Interviewer: The target is the ATP synthase epsilon chain from Aliarcobacter butzleri, and the binder is a nanobody.

Target sequence: MDTIKLSIVTPNGEIFNDDVKTVTLPGKEGEFGVLPGHSSLVSSLTVGVIVIEKVDSTEAVAINWGHVKVDEKSVDVLADGAIALTAGKDSEIAKNIEAAKELVNSVKDSNISVAAVEAKINSFA

Starting nanobody: QVQLQESGGGLVQPGGSLRLSCAASGTLSRLNAMGWYRQAPGKERELVASINVRGKLNYAESVEGRFTISRDNVKNTLYLQMNSLKPEDTAMYYCRDEIFDSWGQGTQVTVSS

Structure prediction before any mutation:
């Protein structure tokens, strides 16, 4: 099974580090997907949800903004703030959903619908 | 990135049953948050049933108890079992990937004698 290493970090620490099948990122020019063997790129990320596909699960991380470096074997995300939507016990997940909505609502960006990002967050509730 | 194809629509008498299918293809290896929507002539598209990433179900009041949404990640297929069909269920039915906002082409359901 082909995988690519995804790392998501913030100034406060590591949010995600694992091998994944695909990852979809909220680029400033639109969402884009990364599969193993993707050509190299560097991009800015806007407010949104990083959607992570693993073999047996789908995970997600909400971010306010950041940058990503992609090469053939790795995806390295540095986000200013990030909330994992799918990690932890059920009680922690509900709290993280609310924290993610607060994170997303704190961003002023005339090009991104906060309501659309919140709807995507709710798909993981 | 995700292509959706509905099937299973048709003409059925009141009280009858149909099972709609939505086959998913593309880069995704599994179904996640999905929904069935319908649009009758002259009306806005409305949610019929949805299933979120965690498997939580939501149904429109008008179909609760009669319709059942399910997904099969072995076949990458979303289903809508429609029982006790009524003339007001006549509509074009669409499946939607809620995460990526992708829609199928639709399948017509007509409930008439």
């Amino acid at each position: 099974m082909d995988t690519i290493k995804l790392s998501i970090v913030t100034p406060n620490g590591e949010i995600f580090n694992d091998d994944v099948k695909t990852v979809t990122l909220p680029g400033k020019e639109g969402e884009f997907g990364v599969l193993p063997g993707h050509s190299s790129l560097v991009s800015s990320l806007t407010v949104g949800v990083i959607v992570i596909e693993k073999v047996d699960s789908t995970e997600a991380v909400a971010i306010n903004w950041g940058h990503v470096k992609v090469d053939e074997k790795s995806v390295d995300v540095l986000a200013d703030g990030a909330i994992a939507l799918t990690a932890g016990k059920d009680s922690e997940i509900a709290k993280n959903i609310e924290a993610a909505k607060e994170l997303v609502n704190s961003v002023k960006d005339s090009n991104i619908s906060v309501a659309a990002v919140e709807a995507k967050i709710n798909s993981f509730a | 990135q995700v292509q959706l194809q509905e099937s299973g629509g048709g003409l059925v008498q009141p009280g009858g049953s149909l099972r709609l299918s939505c086959a998913a293809s593309g880069t995704l290896s599994r179904l996640n948050a999905m929904g069935w929507y319908r649009q009758a002539p002259g009306k806005e598209r409305e949610l019929v049933a949805s299933i979120n990433v965690r498997g939580k179900l939501n149904y429109a009041e008008s179909v609760e108890g009669r319709f059942t949404i399910s997904r099969d990640n072995v076949k990458n297929t979303l289903y809508l079992q429609m029982n006790s069909l009524k003339p007001e269920d006549t509509a074009m039915y669409y499946c939607r990937d809620e995460i990526f906002d992708s829609w199928g082409q639709g399948t017509q359901v007509t409930v008439s004698s």

What does the site look like?

Designer: It combines the target's strand residues T24, V51 and T58, loop residue D56, helical I93, K120, S123 and F124, and terminal A125. All structures and binding effects here are computed, not measured. Numbering runs sequentially along each chain, without an antibody scheme.

Interviewer: What does R to N at position 30, in the binder's CDR1, do?

Designer: R30 lies against the target's D56 and hydrogen bonds to its backbone. With the mutation, the modelled interface deteriorates sharply. No reliable binding pose emerges, perhaps because asparagine lacks arginine's reach and charge beside this acidic residue.

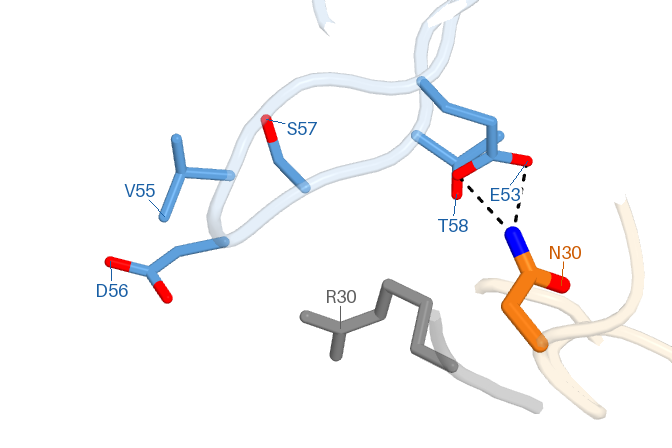
R to N at binder position 30 near target D56 and T58, with the old side chain gray, the new one orange and target residues blue. Each close-up shows one of several predicted models, with close polar atoms joined by dashes; the text counts only contacts that most of the models share.

Interviewer: And T to R at position 27, also in CDR1?

Designer: T27 has no consistent contact with the target. The modelled interface holds level. Arginine hydrogen bonds to target T24, and binder R30 gains a bond to the target's V55 backbone, but neither brings a net benefit. The starting design remains the current lead.

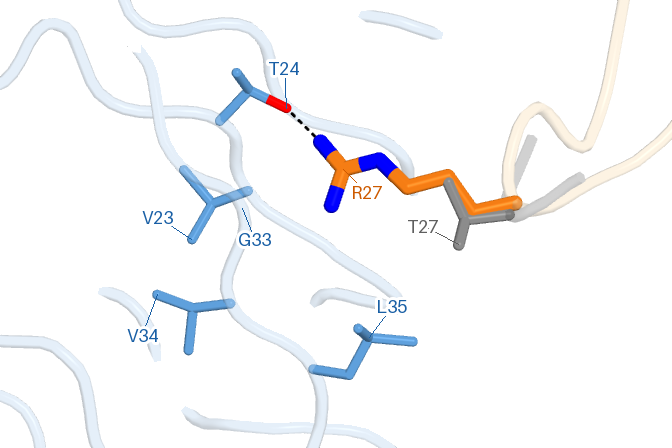
T to R at binder position 27, with target V23, T24 and L35.

Interviewer: What about R to Y at position 54, in CDR2?

Designer: R54 rests against the target's I93 and A125. The modelled interface deteriorates badly. The mutant has no dependable pose, which suggests that a rigid ring cannot replace a flexible, charged side chain here.

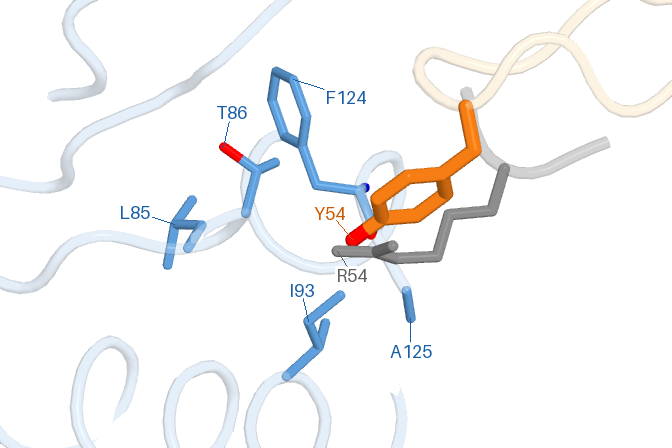
R to Y at binder position 54, with target I93, F124 and A125.

Interviewer: Next door, V to Y at position 53?

Designer: V53 sits against target S123 and F124, with a backbone-to-backbone hydrogen bond to S123. The modelled interface improves, and this mutant becomes the current lead. Tyrosine keeps that bond and the F124 contact, extends to target T58 and T86, and hydrogen bonds to the T58 backbone. Its ring probably fills space that valine leaves open, with the hydroxyl anchoring the far end.

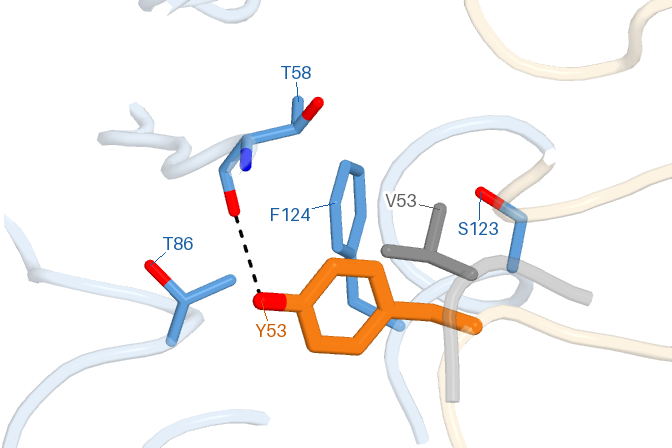
V to Y at binder position 53, with target T58, T86, S123 and F124.

Interviewer: What if that becomes Y to L at position 53?

Designer: Y53 spans the target's T58, T86 and F124 and bonds to the T58 and S123 backbones. Here the modelled interface deteriorates steeply, leaving no credible pose. Losing the ring and hydroxyl cannot be the whole explanation, since valine manages without them. Leucine's different branching may fit poorly. Tyrosine stays.

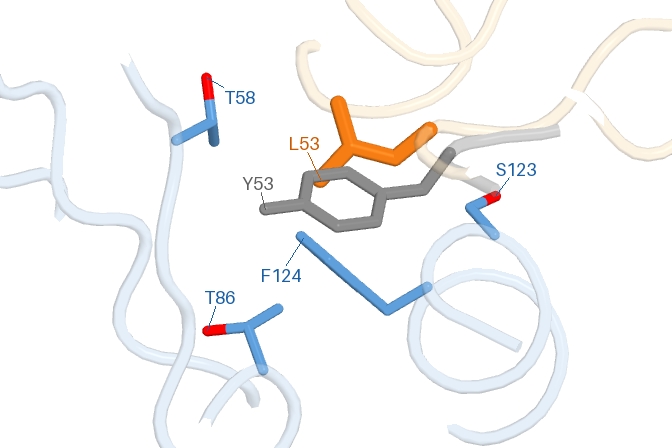
Y to L at binder position 53, with target T58, T86, S123 and F124.

Interviewer: With Y53 in place, how does T to R at position 27 fare?

Designer: T27 still makes no lasting contact. The modelled interface is essentially unchanged. Arginine only grazes target T22 and E53, so this position seems peripheral, and threonine remains.

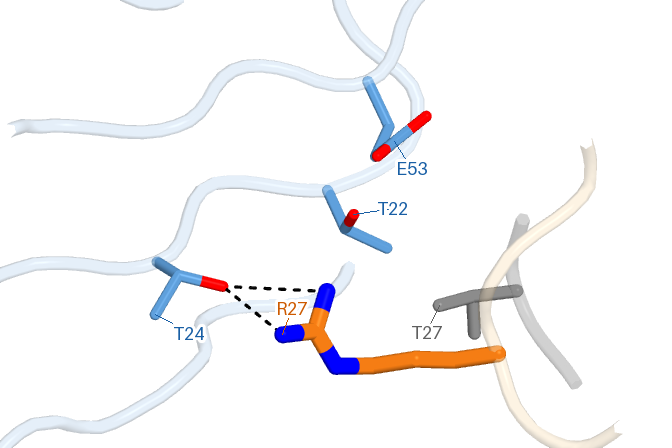
T to R at binder position 27, with target T22, T24 and E53.

Interviewer: And R to N at position 30 on this background?

Designer: In the current lead, R30 just brushes target D56, S57 and T58. The modelled interface deteriorates, even though asparagine hydrogen bonds to target E53 and T58. The contacts don't explain that, but arginine's charge may matter even without close contact.

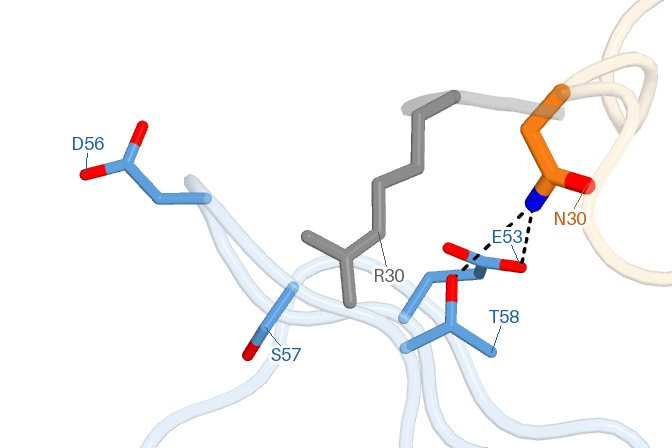
R to N at binder position 30, with target E53, D56, S57 and T58.

Interviewer: Further along CDR1, what about N to Y at position 32?

Designer: N32 nestles against target T58 and hydrogen bonds to it. A large deterioration of the modelled interface follows. The mutant finds no convincing pose, probably because the ring is too bulky for this spot.

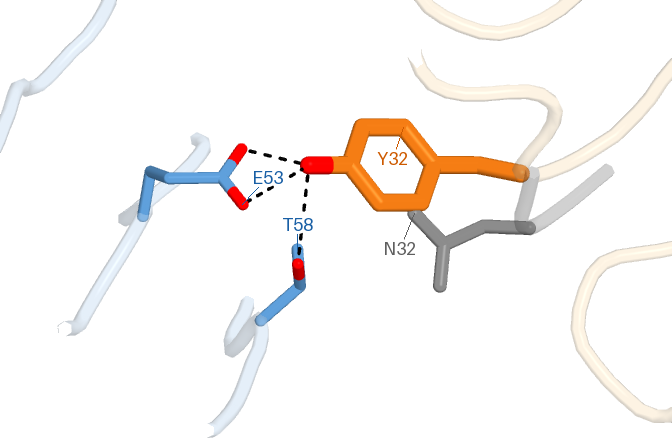
N to Y at binder position 32, with target E53 and T58.

Interviewer: And N to D at position 32?

Designer: Starting from the same N32 contact with target T58, the modelled interface stays about the same. Aspartate keeps the hydrogen bond, and binder R30 gains bonds to the backbone of target K54 and V55. A small polar side chain seems to suffice, charged or not. The current lead keeps asparagine.

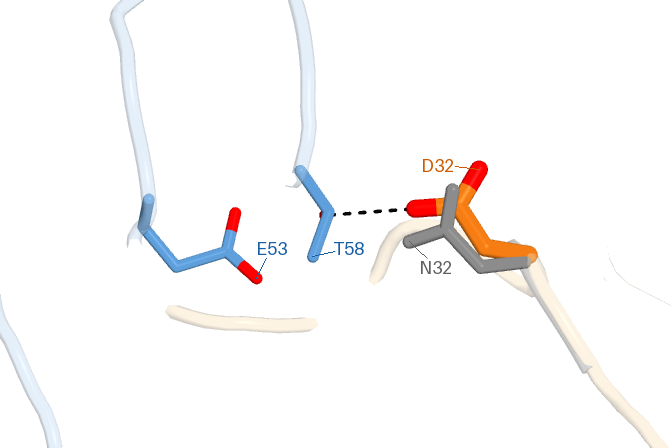
N to D at binder position 32, with target E53 and T58.

Interviewer: What happens with R to F at position 54?

Designer: R54 now hydrogen bonds to the backbone of target L85 and F124, besides touching I93 and A125. The modelled interface deteriorates severely, and no pose is trustworthy. Phenylalanine offers hydrophobic surface but cannot donate side-chain hydrogen bonds, a likely cost.

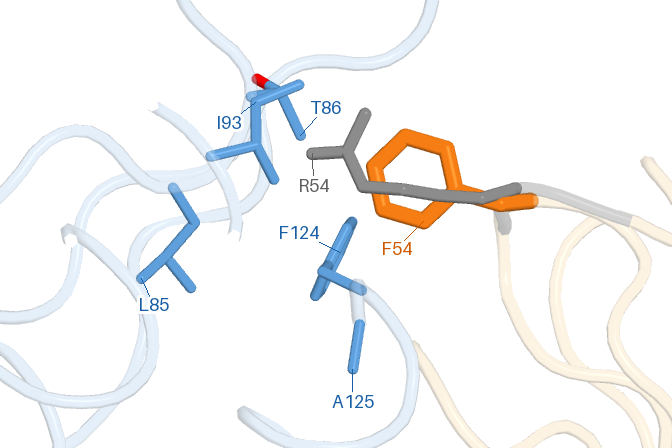
R to F at binder position 54, with target L85, I93, F124 and A125.

Interviewer: Beside it, G to D at position 55?

Designer: The binder's G55 has no regular partner on the target. The modelled interface improves, making this mutant the current lead, with both Y53 and D55. Aspartate makes no consistent contact either, though binder A33 regains a contact with target S123 that the starting design has. The effect may be indirect, perhaps through the shape of CDR2, but the contacts don't settle it.

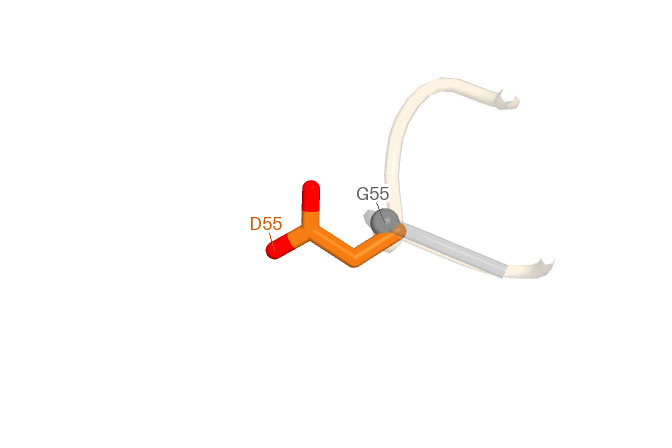
G to D at binder position 55, with no target residue close enough to be drawn.

Interviewer: How does R to N at position 30 behave alongside those mutations?

Designer: Here R30 bonds to the target's D56 backbone and leans on S57. The modelled interface deteriorates greatly, with no reliable pose. Asparagine falls short on every background tested, consistent with this loop preferring a long, positive side chain.

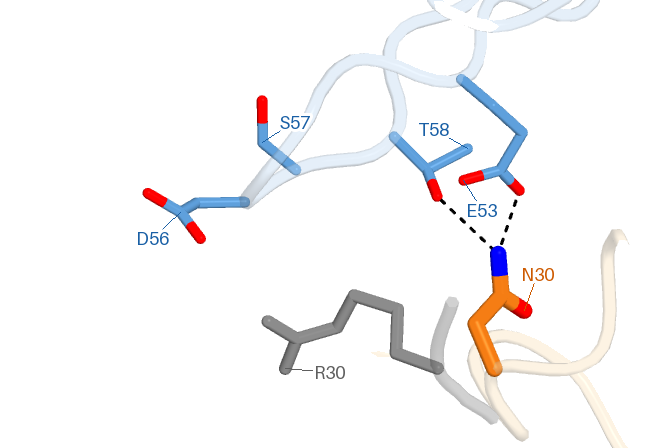
R to N at binder position 30, with target E53, D56, S57 and T58.

Interviewer: What about L to G at position 28, in CDR1?

Designer: L28 only skims target E53. There is no real change in the modelled interface. Glycine skims E53 too, while binder R30 loses its bond to the target's D56 backbone. Neither the leucine side chain nor that particular bond appears essential, though the mutation is not carried forward.

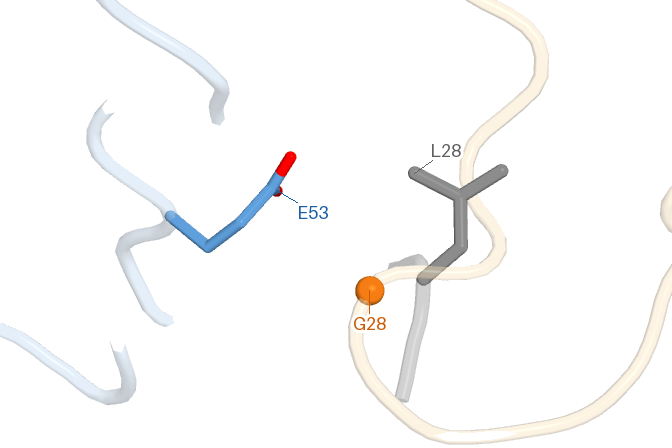
L to G at binder position 28, with target E53.

Interviewer: In CDR3, D to G at position 101?

Designer: D101 has no persistent target contact. The modelled interface neither improves nor deteriorates appreciably. Glycine also stays clear, and binder L28 settles against target E53. The aspartate seems to contribute little, and the current lead stands.

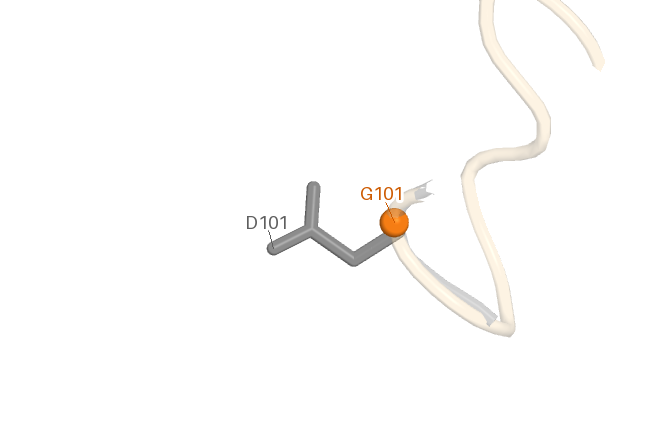
D to G at binder position 101, with no target residue close enough to be drawn.

Interviewer: And I to W at position 99?

Designer: I99 fits against target V51 and F124, and its backbone hydrogen bonds to K120. With tryptophan the modelled interface deteriorates drastically. No firm pose remains, so this hydrophobic patch probably lacks room for the large ring system.

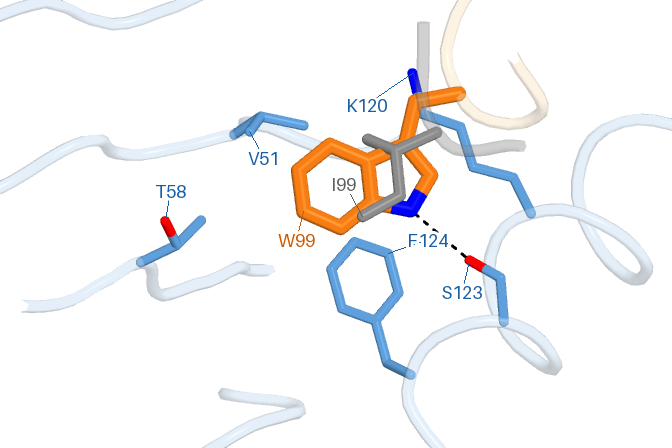
I to W at binder position 99, with target V51, K120, S123 and F124.

Interviewer: What does E to Q at position 98 do?

Designer: E98 makes only glancing contact with target S123. The modelled interface deteriorates heavily, and the mutant cannot be placed with confidence. So faint a contact doesn't explain it. Glutamine is similar in size, so the negative charge may matter, possibly for holding CDR3 in shape.

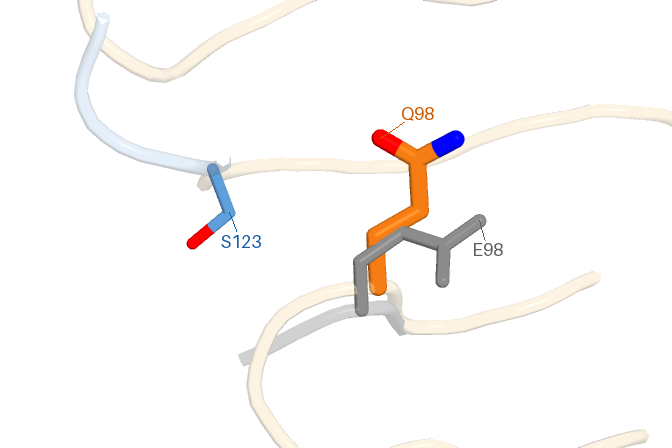
E to Q at binder position 98, with target S123.

Interviewer: And R to A at position 54?

Designer: R54 bonds to the target's L85 and F124 backbones and lies along I93, F124 and A125. The modelled interface deteriorates by a wide margin, without a credible pose. Since a small side chain fares as poorly as the rings, crowding alone is an unlikely cause. Arginine's combination of length, charge and hydrogen bond donors seems to be what counts.

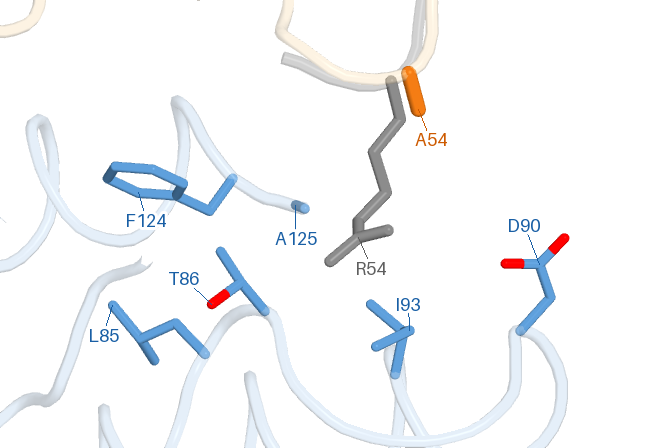
R to A at binder position 54, laid onto the earlier design's pose, with target L85, D90, I93, F124 and A125.

Interviewer: Which design is best overall?

Designer: The one with V to Y at position 53 and G to D at position 55. Its modelled interface improves greatly over the start, although the prediction is only moderately confident.

Final sequence: QVQLQESGGGLVQPGGSLRLSCAASGTLSRLNAMGWYRQAPGKERELVASINYRDKLNYAESVEGRFTISRDNVKNTLYLQMNSLKPEDTAMYYCRDEIFDSWGQGTQVTVSS

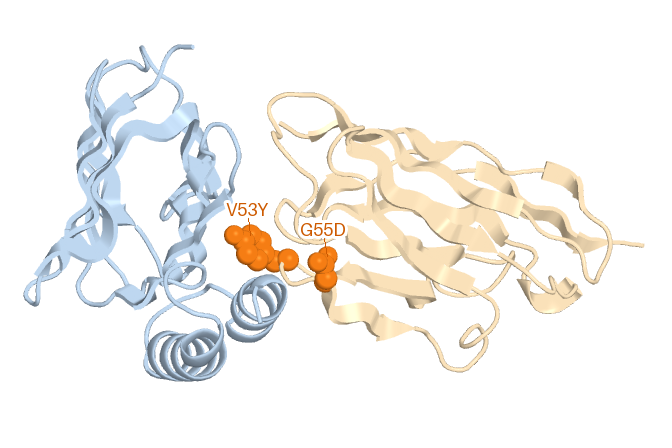
The final complex, with the target pale blue, the binder pale orange and the side chains that differ from the start as orange spheres.

Interviewer: So what does this target want from a binder?

Designer: The predictions favor a CDR2 that grips the end of the target chain. Binder N52 contacts S123 and A125, tyrosine at 53 bridges T58, T86 and F124, and arginine at 54 reaches the L85 and F124 backbones. Aspartate at 55 helps, apparently indirectly.

In CDR1, they favor arginine at 30 by the target's D56 loop and a small polar residue at 32 against T58. In CDR3, they favor glutamate at 98 and isoleucine at 99 against target V51 and F124. Binder F100 covers target T24 and V51, though no mutant tests it.

Binder positions 27, 28 and 101 tolerate the substitutions tried. The predictions argue against large rings at 32 and 99, leucine at 53, and the tested replacements of R30, R54 and E98, all of which remove a charge.